# Reshaping a nanobody against a Vanrija thioesterase domain protein

The starting design was a 113-residue nanobody that used mainly its CDR1 and CDR2 loops to sit across helices and loops of a thioesterase domain-containing protein from Vanrija. Nothing was tested at the bench: the structures and all effects on binding are a model's predictions.

Target sequence: MSQQATTADNEFLQRSIGTRGFGSNANITNKLIFVSHDPVPELNAKGGRTVPTPWKAVFAGKVTSDWCNPFGTMHGGCAAWLTDELTCSAVEFLSTPDWWGMPTPGGVSLNIDTTYYYAVPNGANLRIVVTIDRISGTLANVQAEFTDADSGLVYVIGKHIIAWRAAKKKSAKL

Starting nanobody: DVQLVESGGGLVQPGGSLRLSCAASESITRFFFMAWYRQGPGEQRELVAVINRHGETSYADSVKGRFTISRDNAKNMVYLLMSNLRPEDTAVYYCNRGGQGPWGQGTQVTVSS

The predicted pose of the binder on its target:
């Protein structure tokens, strides 16, 4: 049931990662492709989504020297940053006007945990599967699995606990 | 930064209609949310309507059923169709990418007899 990501989905990804923050200068813009995602559920009665879990989005990219230490393997911090960025992008992609979006699209991090099984060589073709294992109105548990697209070797598993603060009670005006 | 230029405001009688326009200097598909805000005299800026890239919308309770937010990605425009206007809708209206600055000059809507 996964759907191929559209040109507009890729524009969202590139602008999300390329116009914001710490990693915009890491030369990652245009090096990642949004490949596919599970269906976006319809709005529920509360103005959010009831997300069937696991819910997946797939990204791809080729490792470049800008992501690596001088010895030719991807920096562990780069993998952690990609975990943060891509898991947040997946949740933002599901957001609604009332849930997981404004004012903090993609939430705030409570924990980022990366486990490194094998060094990722410069030039590796990565497949990064983001899986939302659980999401509620205020918390999400999201995983990123970094595999070699050619061999299937699992390089890194990143985990992210994302939170949203409870919205202020609305009076008549915001 | 993106520049957002609001237009279409004016003086209108109670019960009337106006269509506000927001022209963006960059593709609006870049932003996951687009929104209209308003600020009356001496009041805080308040969120009026939101649309996301999927076309899903949300409205302040005070305008539900009377206002419609829409977007036209090909023309790079966001719109607010306001109908059945009331004097309390009098405000400067602003288009924004979900509350992130900078803000434009806005467009004045005045509803009076």

Numbering runs sequentially along each chain, without an antibody scheme. In CDR1, Phe32 lay against the target's Phe12, Glu92, Phe93 and Ser95, while Phe33 covered its loop from Thr96 to Met102. In CDR2, Arg53 formed a salt bridge with target Asp9, and Glu56 another with target Arg49. Each variant was compared with its parent sequence, the best design up to that point.

## Phe32 to tyrosine, Gly98 to valine

Tyrosine in place of Phe32, with valine in place of Gly98, was predicted to be very damaging. The complex could no longer be modelled reliably. Crowding is one possibility, since tyrosine adds a hydroxyl to a ring already surrounded by target residues, and valine adds bulk in CDR3 near target Met102.

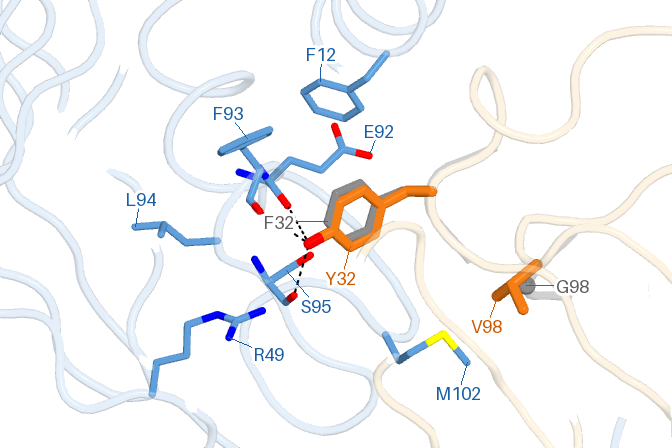
Tyr32 and Val98 near target Phe12, Glu92, Phe93 and Met102, with old side chains gray, new ones orange and target residues blue. The close-ups each come from a single predicted structure, whose polar contacts are dashed; the text counts only contacts that most of the models share.

## His54 to leucine, Thr57 to alanine

Leucine in place of His54 and alanine in place of Thr57 were predicted to be harmless. Leucine gave up histidine's hydrogen bond to the backbone of target Phe93, and the nanobody shifted, losing two other hydrogen bonds. Its Arg53 settled against Phe93, perhaps compensating. The parent sequence stayed.

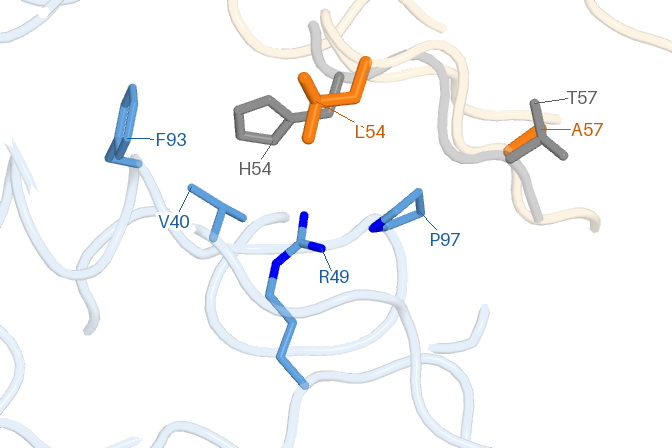
Leu54 and Ala57 with target Val40, Arg49, Phe93 and Pro97.

## Thr29 to serine, Gly98 to alanine

With serine in place of Thr29 and alanine in place of Gly98, predicted binding was essentially unchanged. Serine retained a hydroxyl and the hydrogen bond to target Glu11, while alanine made fuller contact with target Met102. Neither was carried forward.

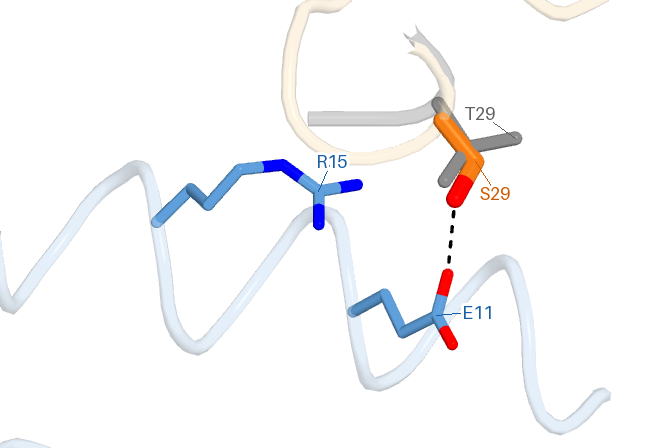
Ser29 beside target Glu11 and Arg15.

## Arg53 to histidine, His54 to tryptophan

Histidine in place of Arg53, alongside tryptophan in place of His54, was predicted to be tolerated. His53 traded the salt bridge to target Asp9 for a hydrogen bond. Trp54 kept the bond to the target's Phe93 backbone and reached Val40 too. These changes may have balanced out, and the parent stood.

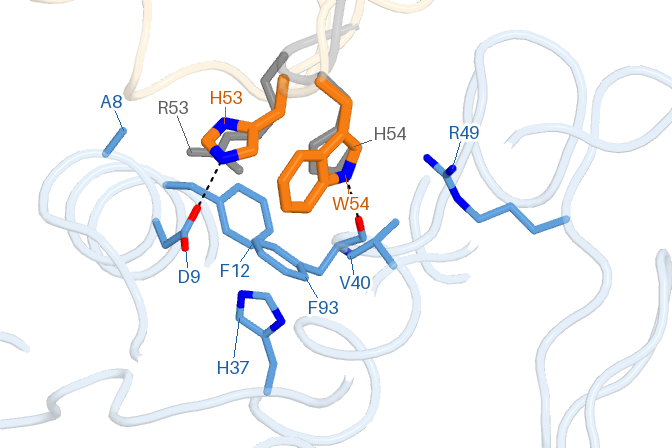
His53 and Trp54 among target Ala8, Asp9, Val40 and Phe93.

## Val50 to methionine, Arg53 to serine

Methionine in place of Val50 and serine in place of Arg53 brought a large predicted loss. No dependable binding arrangement emerged. Valine had fitted against target Pro97 and Met102, where a longer chain might be cramped, and serine is probably too short to take over arginine's link to Asp9.

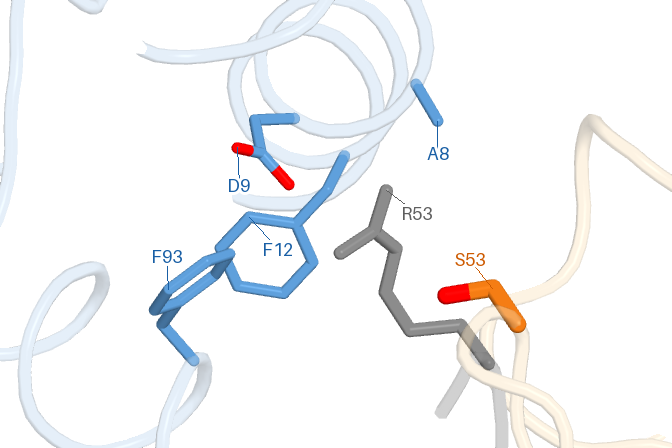
Ser53 with target Ala8, Asp9, Phe12 and Phe93.

## Ile28 to leucine, Arg53 to isoleucine

Leucine in place of Ile28 plus isoleucine in place of Arg53 left predicted binding about level. Position 28 made no lasting contact either way. Ile53 lost the salt bridge and only brushed target Phe12, while the nanobody's Ser27 gained a hydrogen bond to target Glu11. The bridge thus seemed dispensable in this setting, though the variant was not adopted.

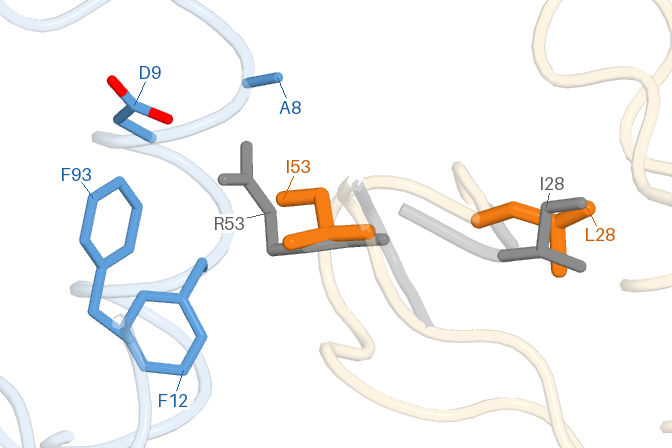
The Leu28 and Ile53 replacements, with target Ala8, Asp9 and Phe12.

## Arg30 to tryptophan, His54 to arginine

Tryptophan in place of Arg30, together with arginine in place of His54, was predicted to be advantageous. Arg30 had put a positive charge beside the target's Arg15. Tryptophan removed that likely repulsion and spread its broad ring over Glu11, Arg15 and Thr19.

Arg54 preserved the hydrogen bond to the target's Phe93 backbone and added contact with Val40, although it approached the like-charged Arg49. Neither replacement can be credited alone, and the pair became the new parent sequence.

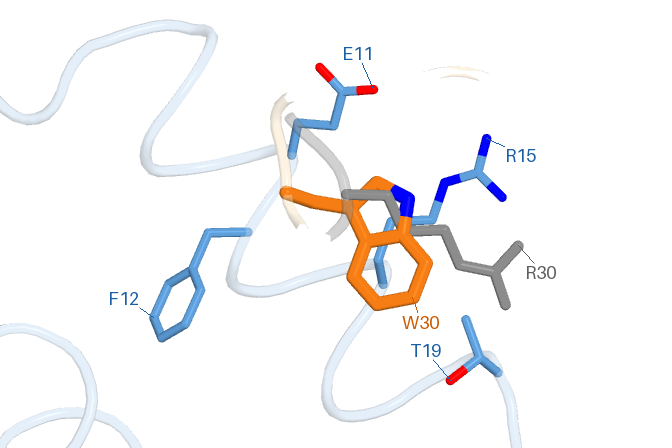
Trp30 against target Glu11, Arg15 and Thr19.

## Glu26 to arginine, Arg53 to threonine

With arginine in place of Glu26 and threonine in place of Arg53, the modelled interface deteriorated sharply. Two salt bridges vanished, from Glu26 to target Arg15 and from Arg53 to target Asp9, and neither new residue held a contact. The nanobody moved, perhaps because it lost both anchors at once.

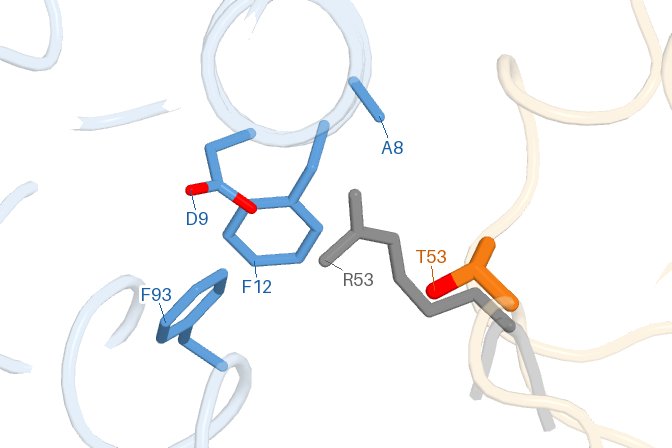
Thr53 near target Ala8, Asp9 and Phe12.

## Arg53 to serine, Arg54 to glycine

Serine in place of Arg53 and glycine in place of Arg54 were predicted to be very harmful. The nanobody's position became uncertain. Such small residues presumably could not span the surface from target Asp9 to Val40 and Phe93.

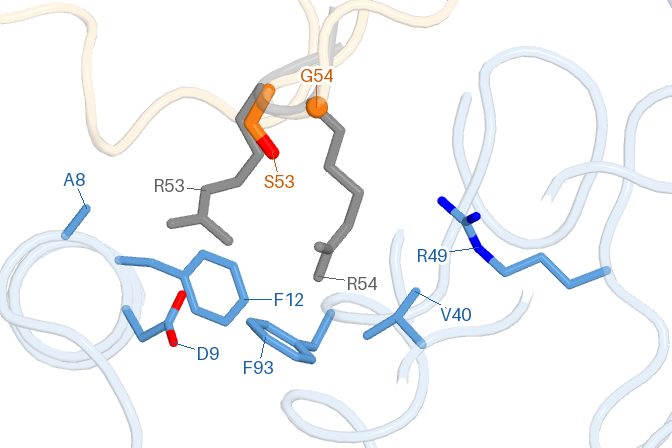
Ser53 and Gly54 laid onto the parent's pose, with target Asp9, Val40 and Phe93.

## Phe32 to aspartate, Arg53 to tyrosine

Predicted binding was weaker with aspartate in place of Phe32 and tyrosine in place of Arg53. Where a ring had rested against target Phe12 and Glu92, a negative charge now faced that glutamate, probably unfavorably. Tyr53 met target Phe12 and Phe93, but the salt bridges to Asp9 and Arg15 were gone.

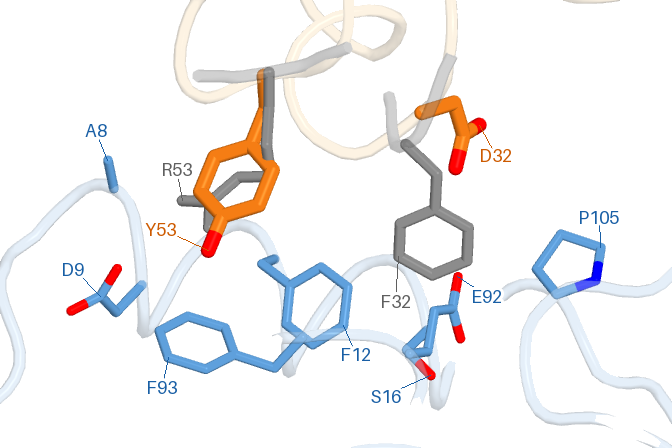
Asp32 and Tyr53 among target Asp9, Phe12, Glu92 and Phe93.

## Ser27 to glutamine, Glu56 to leucine

Glutamine in place of Ser27, paired with leucine in place of Glu56, made predicted binding much weaker. The model found no convincing complex. Ser27 had only grazed target Glu11, so suspicion falls more on position 56: leucine cannot form a salt bridge with target Arg49, and would leave the nanobody's Arg54 near that charge without the glutamate to offset it.

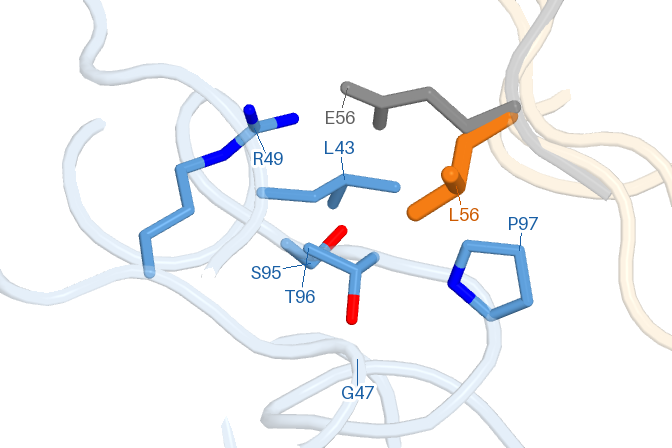
Leu56 superimposed on the parent's pose, near target Leu43, Arg49 and Pro97.

## Phe33 to tyrosine, Gly55 to asparagine

With tyrosine in place of Phe33 and asparagine in place of Gly55, the modelled interface improved. Tyrosine kept the ring's contacts with target Thr96, Pro97, Gly101 and Met102, reached Pro105, and added hydrogen bonds to Ser95 and the Thr96 backbone. A ring with a hydroxyl seems well suited to a loop offering both nonpolar surface and polar partners.

Asn55 made no consistent contact, making tyrosine the likelier contributor, though it was not tried alone. Both entered the parent sequence.

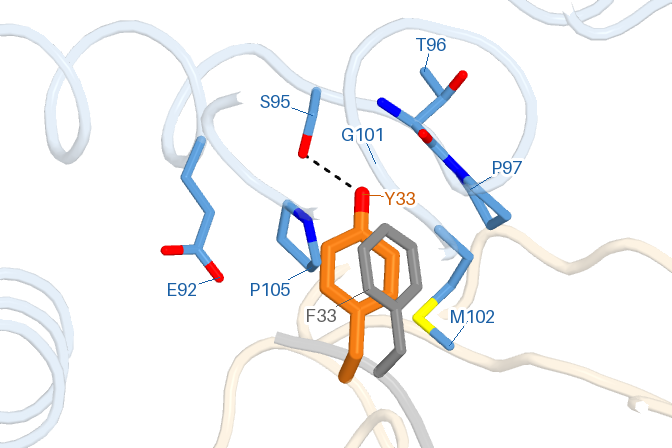
Tyr33 with target Ser95, Thr96, Pro97, Met102 and Pro105.

## Arg54 to lysine, Gly98 to lysine

Lysine in place of both Arg54 and Gly98 produced a steep predicted loss. Despite keeping the charge, Lys54 lost the hydrogen bond to the target's Phe93 backbone. Lys98 bonded to the backbone of target Gly101, but the nanobody's Tyr33 lost contact with Gly101 and Pro105, suggesting that the long side chain intruded on its site.

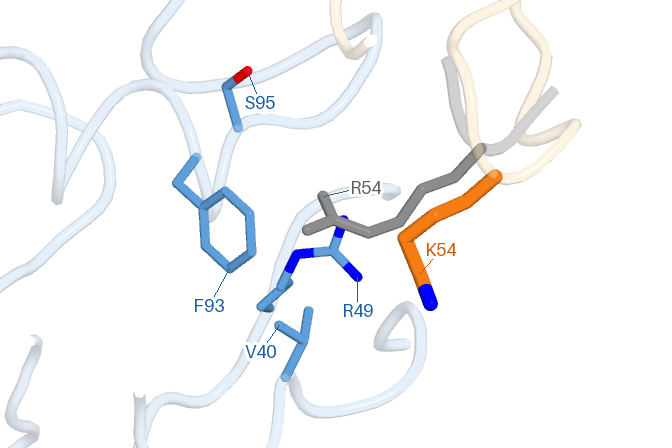
Lys54 near target Val40, Arg49 and Phe93.

## Arg53 to glutamine, Arg54 to glutamate

Glutamine in place of Arg53 with glutamate in place of Arg54 was predicted to be severely damaging. No trustworthy placement was found. Glutamate might have been expected to suit target Arg49, but the pair removed the charge facing Asp9 and the side chain that met Val40 and Phe93.

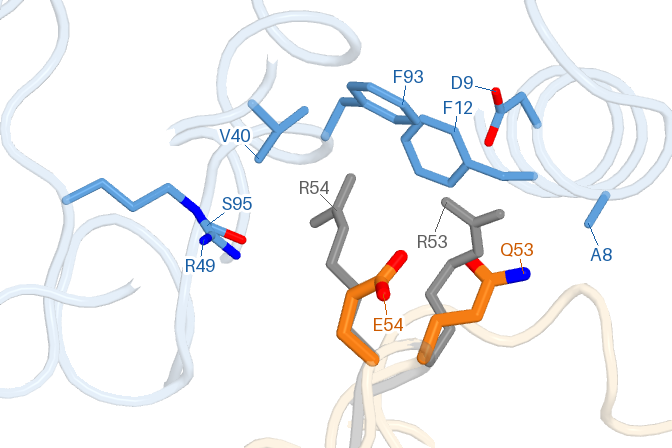
Gln53 and Glu54 overlaid on the parent's pose, with target Asp9, Val40, Arg49 and Phe93.

## Arg53 to lysine, Arg54 to isoleucine

Lysine in place of Arg53 and isoleucine in place of Arg54 gave far weaker predicted binding. The complex was too uncertain to reveal why. Keeping a positive charge at 53 was not enough, and isoleucine's side chain cannot hydrogen bond to target Phe93, although leucine had been tolerated there earlier.

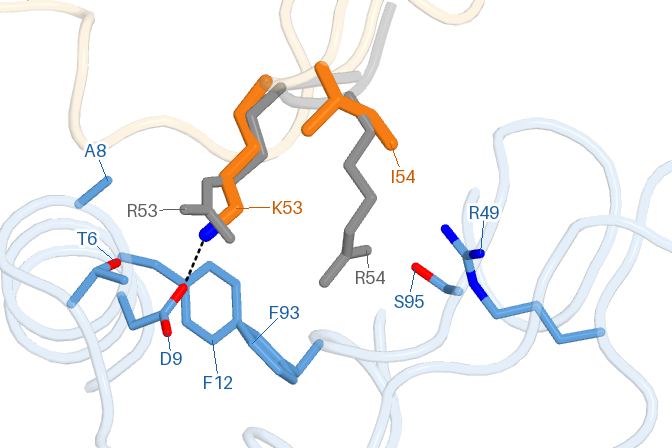
Lys53 and Ile54 with target Asp9, Phe12, Arg49 and Phe93.

## Thr29 to glycine, Phe31 to isoleucine

Glycine in place of Thr29 and isoleucine in place of Phe31 were predicted to be helpful. The contacts do not readily explain this, as threonine's light touch on target Glu11 and phenylalanine's contact with target Arg15 both disappeared. The nanobody's Arg97 no longer sat near Arg15, which may have eased repulsion. This variant became the parent sequence.

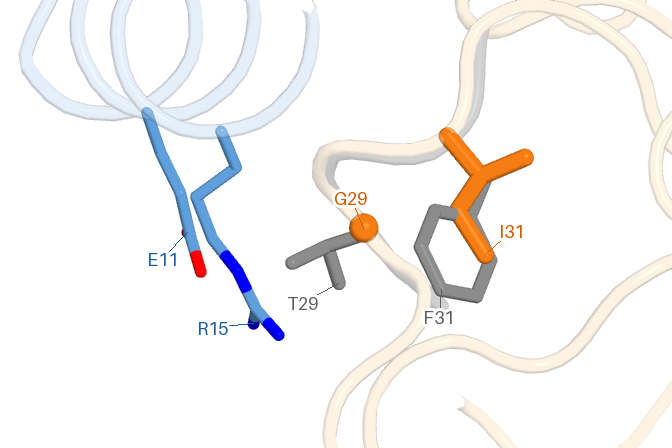
Gly29 and Ile31 with target Glu11 and Arg15.

## Tyr33 to threonine, Ser58 to glycine

Threonine in place of Tyr33, combined with glycine in place of Ser58, was predicted to be highly harmful. Threonine reached only target Met102, forfeiting the ring's broad coverage and its hydrogen bonds to Ser95 and Thr96. Glycine lost serine's bond to target Asp98. Together they probably loosened the hold on this whole loop.

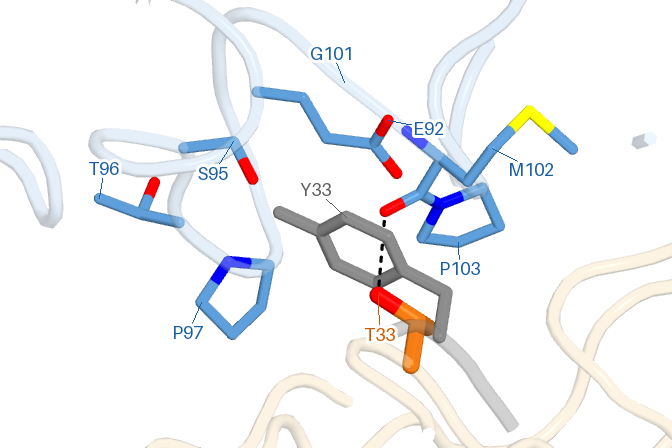
Thr33 with target Ser95, Thr96, Pro97 and Met102.

## Arg53 to glutamate, Tyr59 to phenylalanine

The modelled interface deteriorated badly with glutamate in place of Arg53 and phenylalanine in place of Tyr59. Position 59 had no stable contact before or after, so the charge reversal near target Asp9 is the likelier cause. The salt bridge was lost, and neighboring Arg54 came away from target Val40.

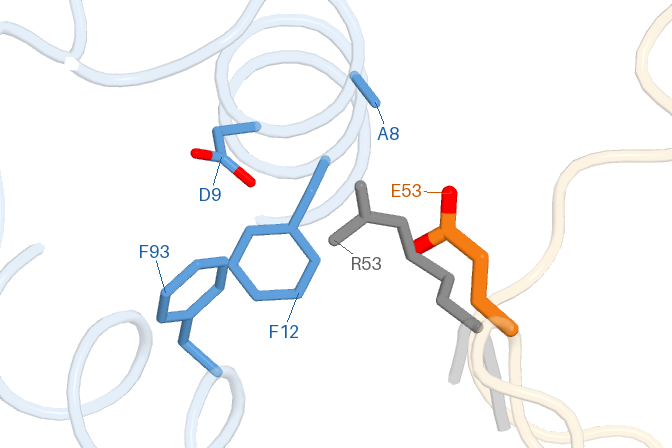
Glu53 near target Ala8, Asp9 and Phe12.

## What this target wants from a binder

The best design carried Gly29, Trp30, Ile31, Tyr33, Arg54 and Asn55. Its interface was modelled with confidence, and its predicted binding was much stronger than the starting design's.

Final nanobody: DVQLVESGGGLVQPGGSLRLSCAASESIGWIFYMAWYRQGPGEQRELVAVINRRNETSYADSVKGRFTISRDNAKNMVYLLMSNLRPEDTAVYYCNRGGQGPWGQGTQVTVSS

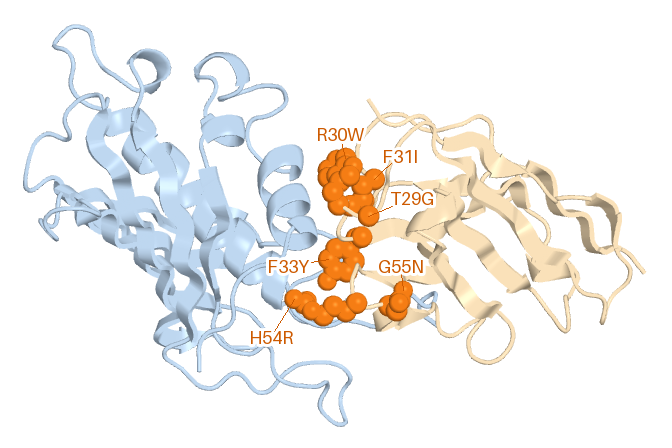
The final complex, with the target pale blue, the nanobody pale orange and side chains that differ from the start as orange spheres.

The predictions favor aromatic residues in CDR1: tryptophan at 30 over the target's Glu11 and Arg15, phenylalanine at 32 against its Phe12, Glu92 and Phe93, and tyrosine at 33 to cover and hydrogen bond with the loop beginning at Ser95. Around that loop, they favor keeping Leu47 and Val50 against target Met102, and Ser58 bonded to target Asp98.

They also favor complementary charges, with Glu26 facing target Arg15, Glu56 facing target Arg49, and Arg53 facing target Asp9, although histidine and isoleucine at 53 were tolerated in an early background. Position 54 appeared best served by a large side chain that touches target Val40 and donates a hydrogen bond to the Phe93 backbone.

The predictions argue against acidic residues at 32 or 53, small ones at 33, 53 or 54, lysine as a stand-in for either CDR2 arginine, and anything bulkier than alanine at 98. Because replacements came in pairs, each single-position preference remains an inference.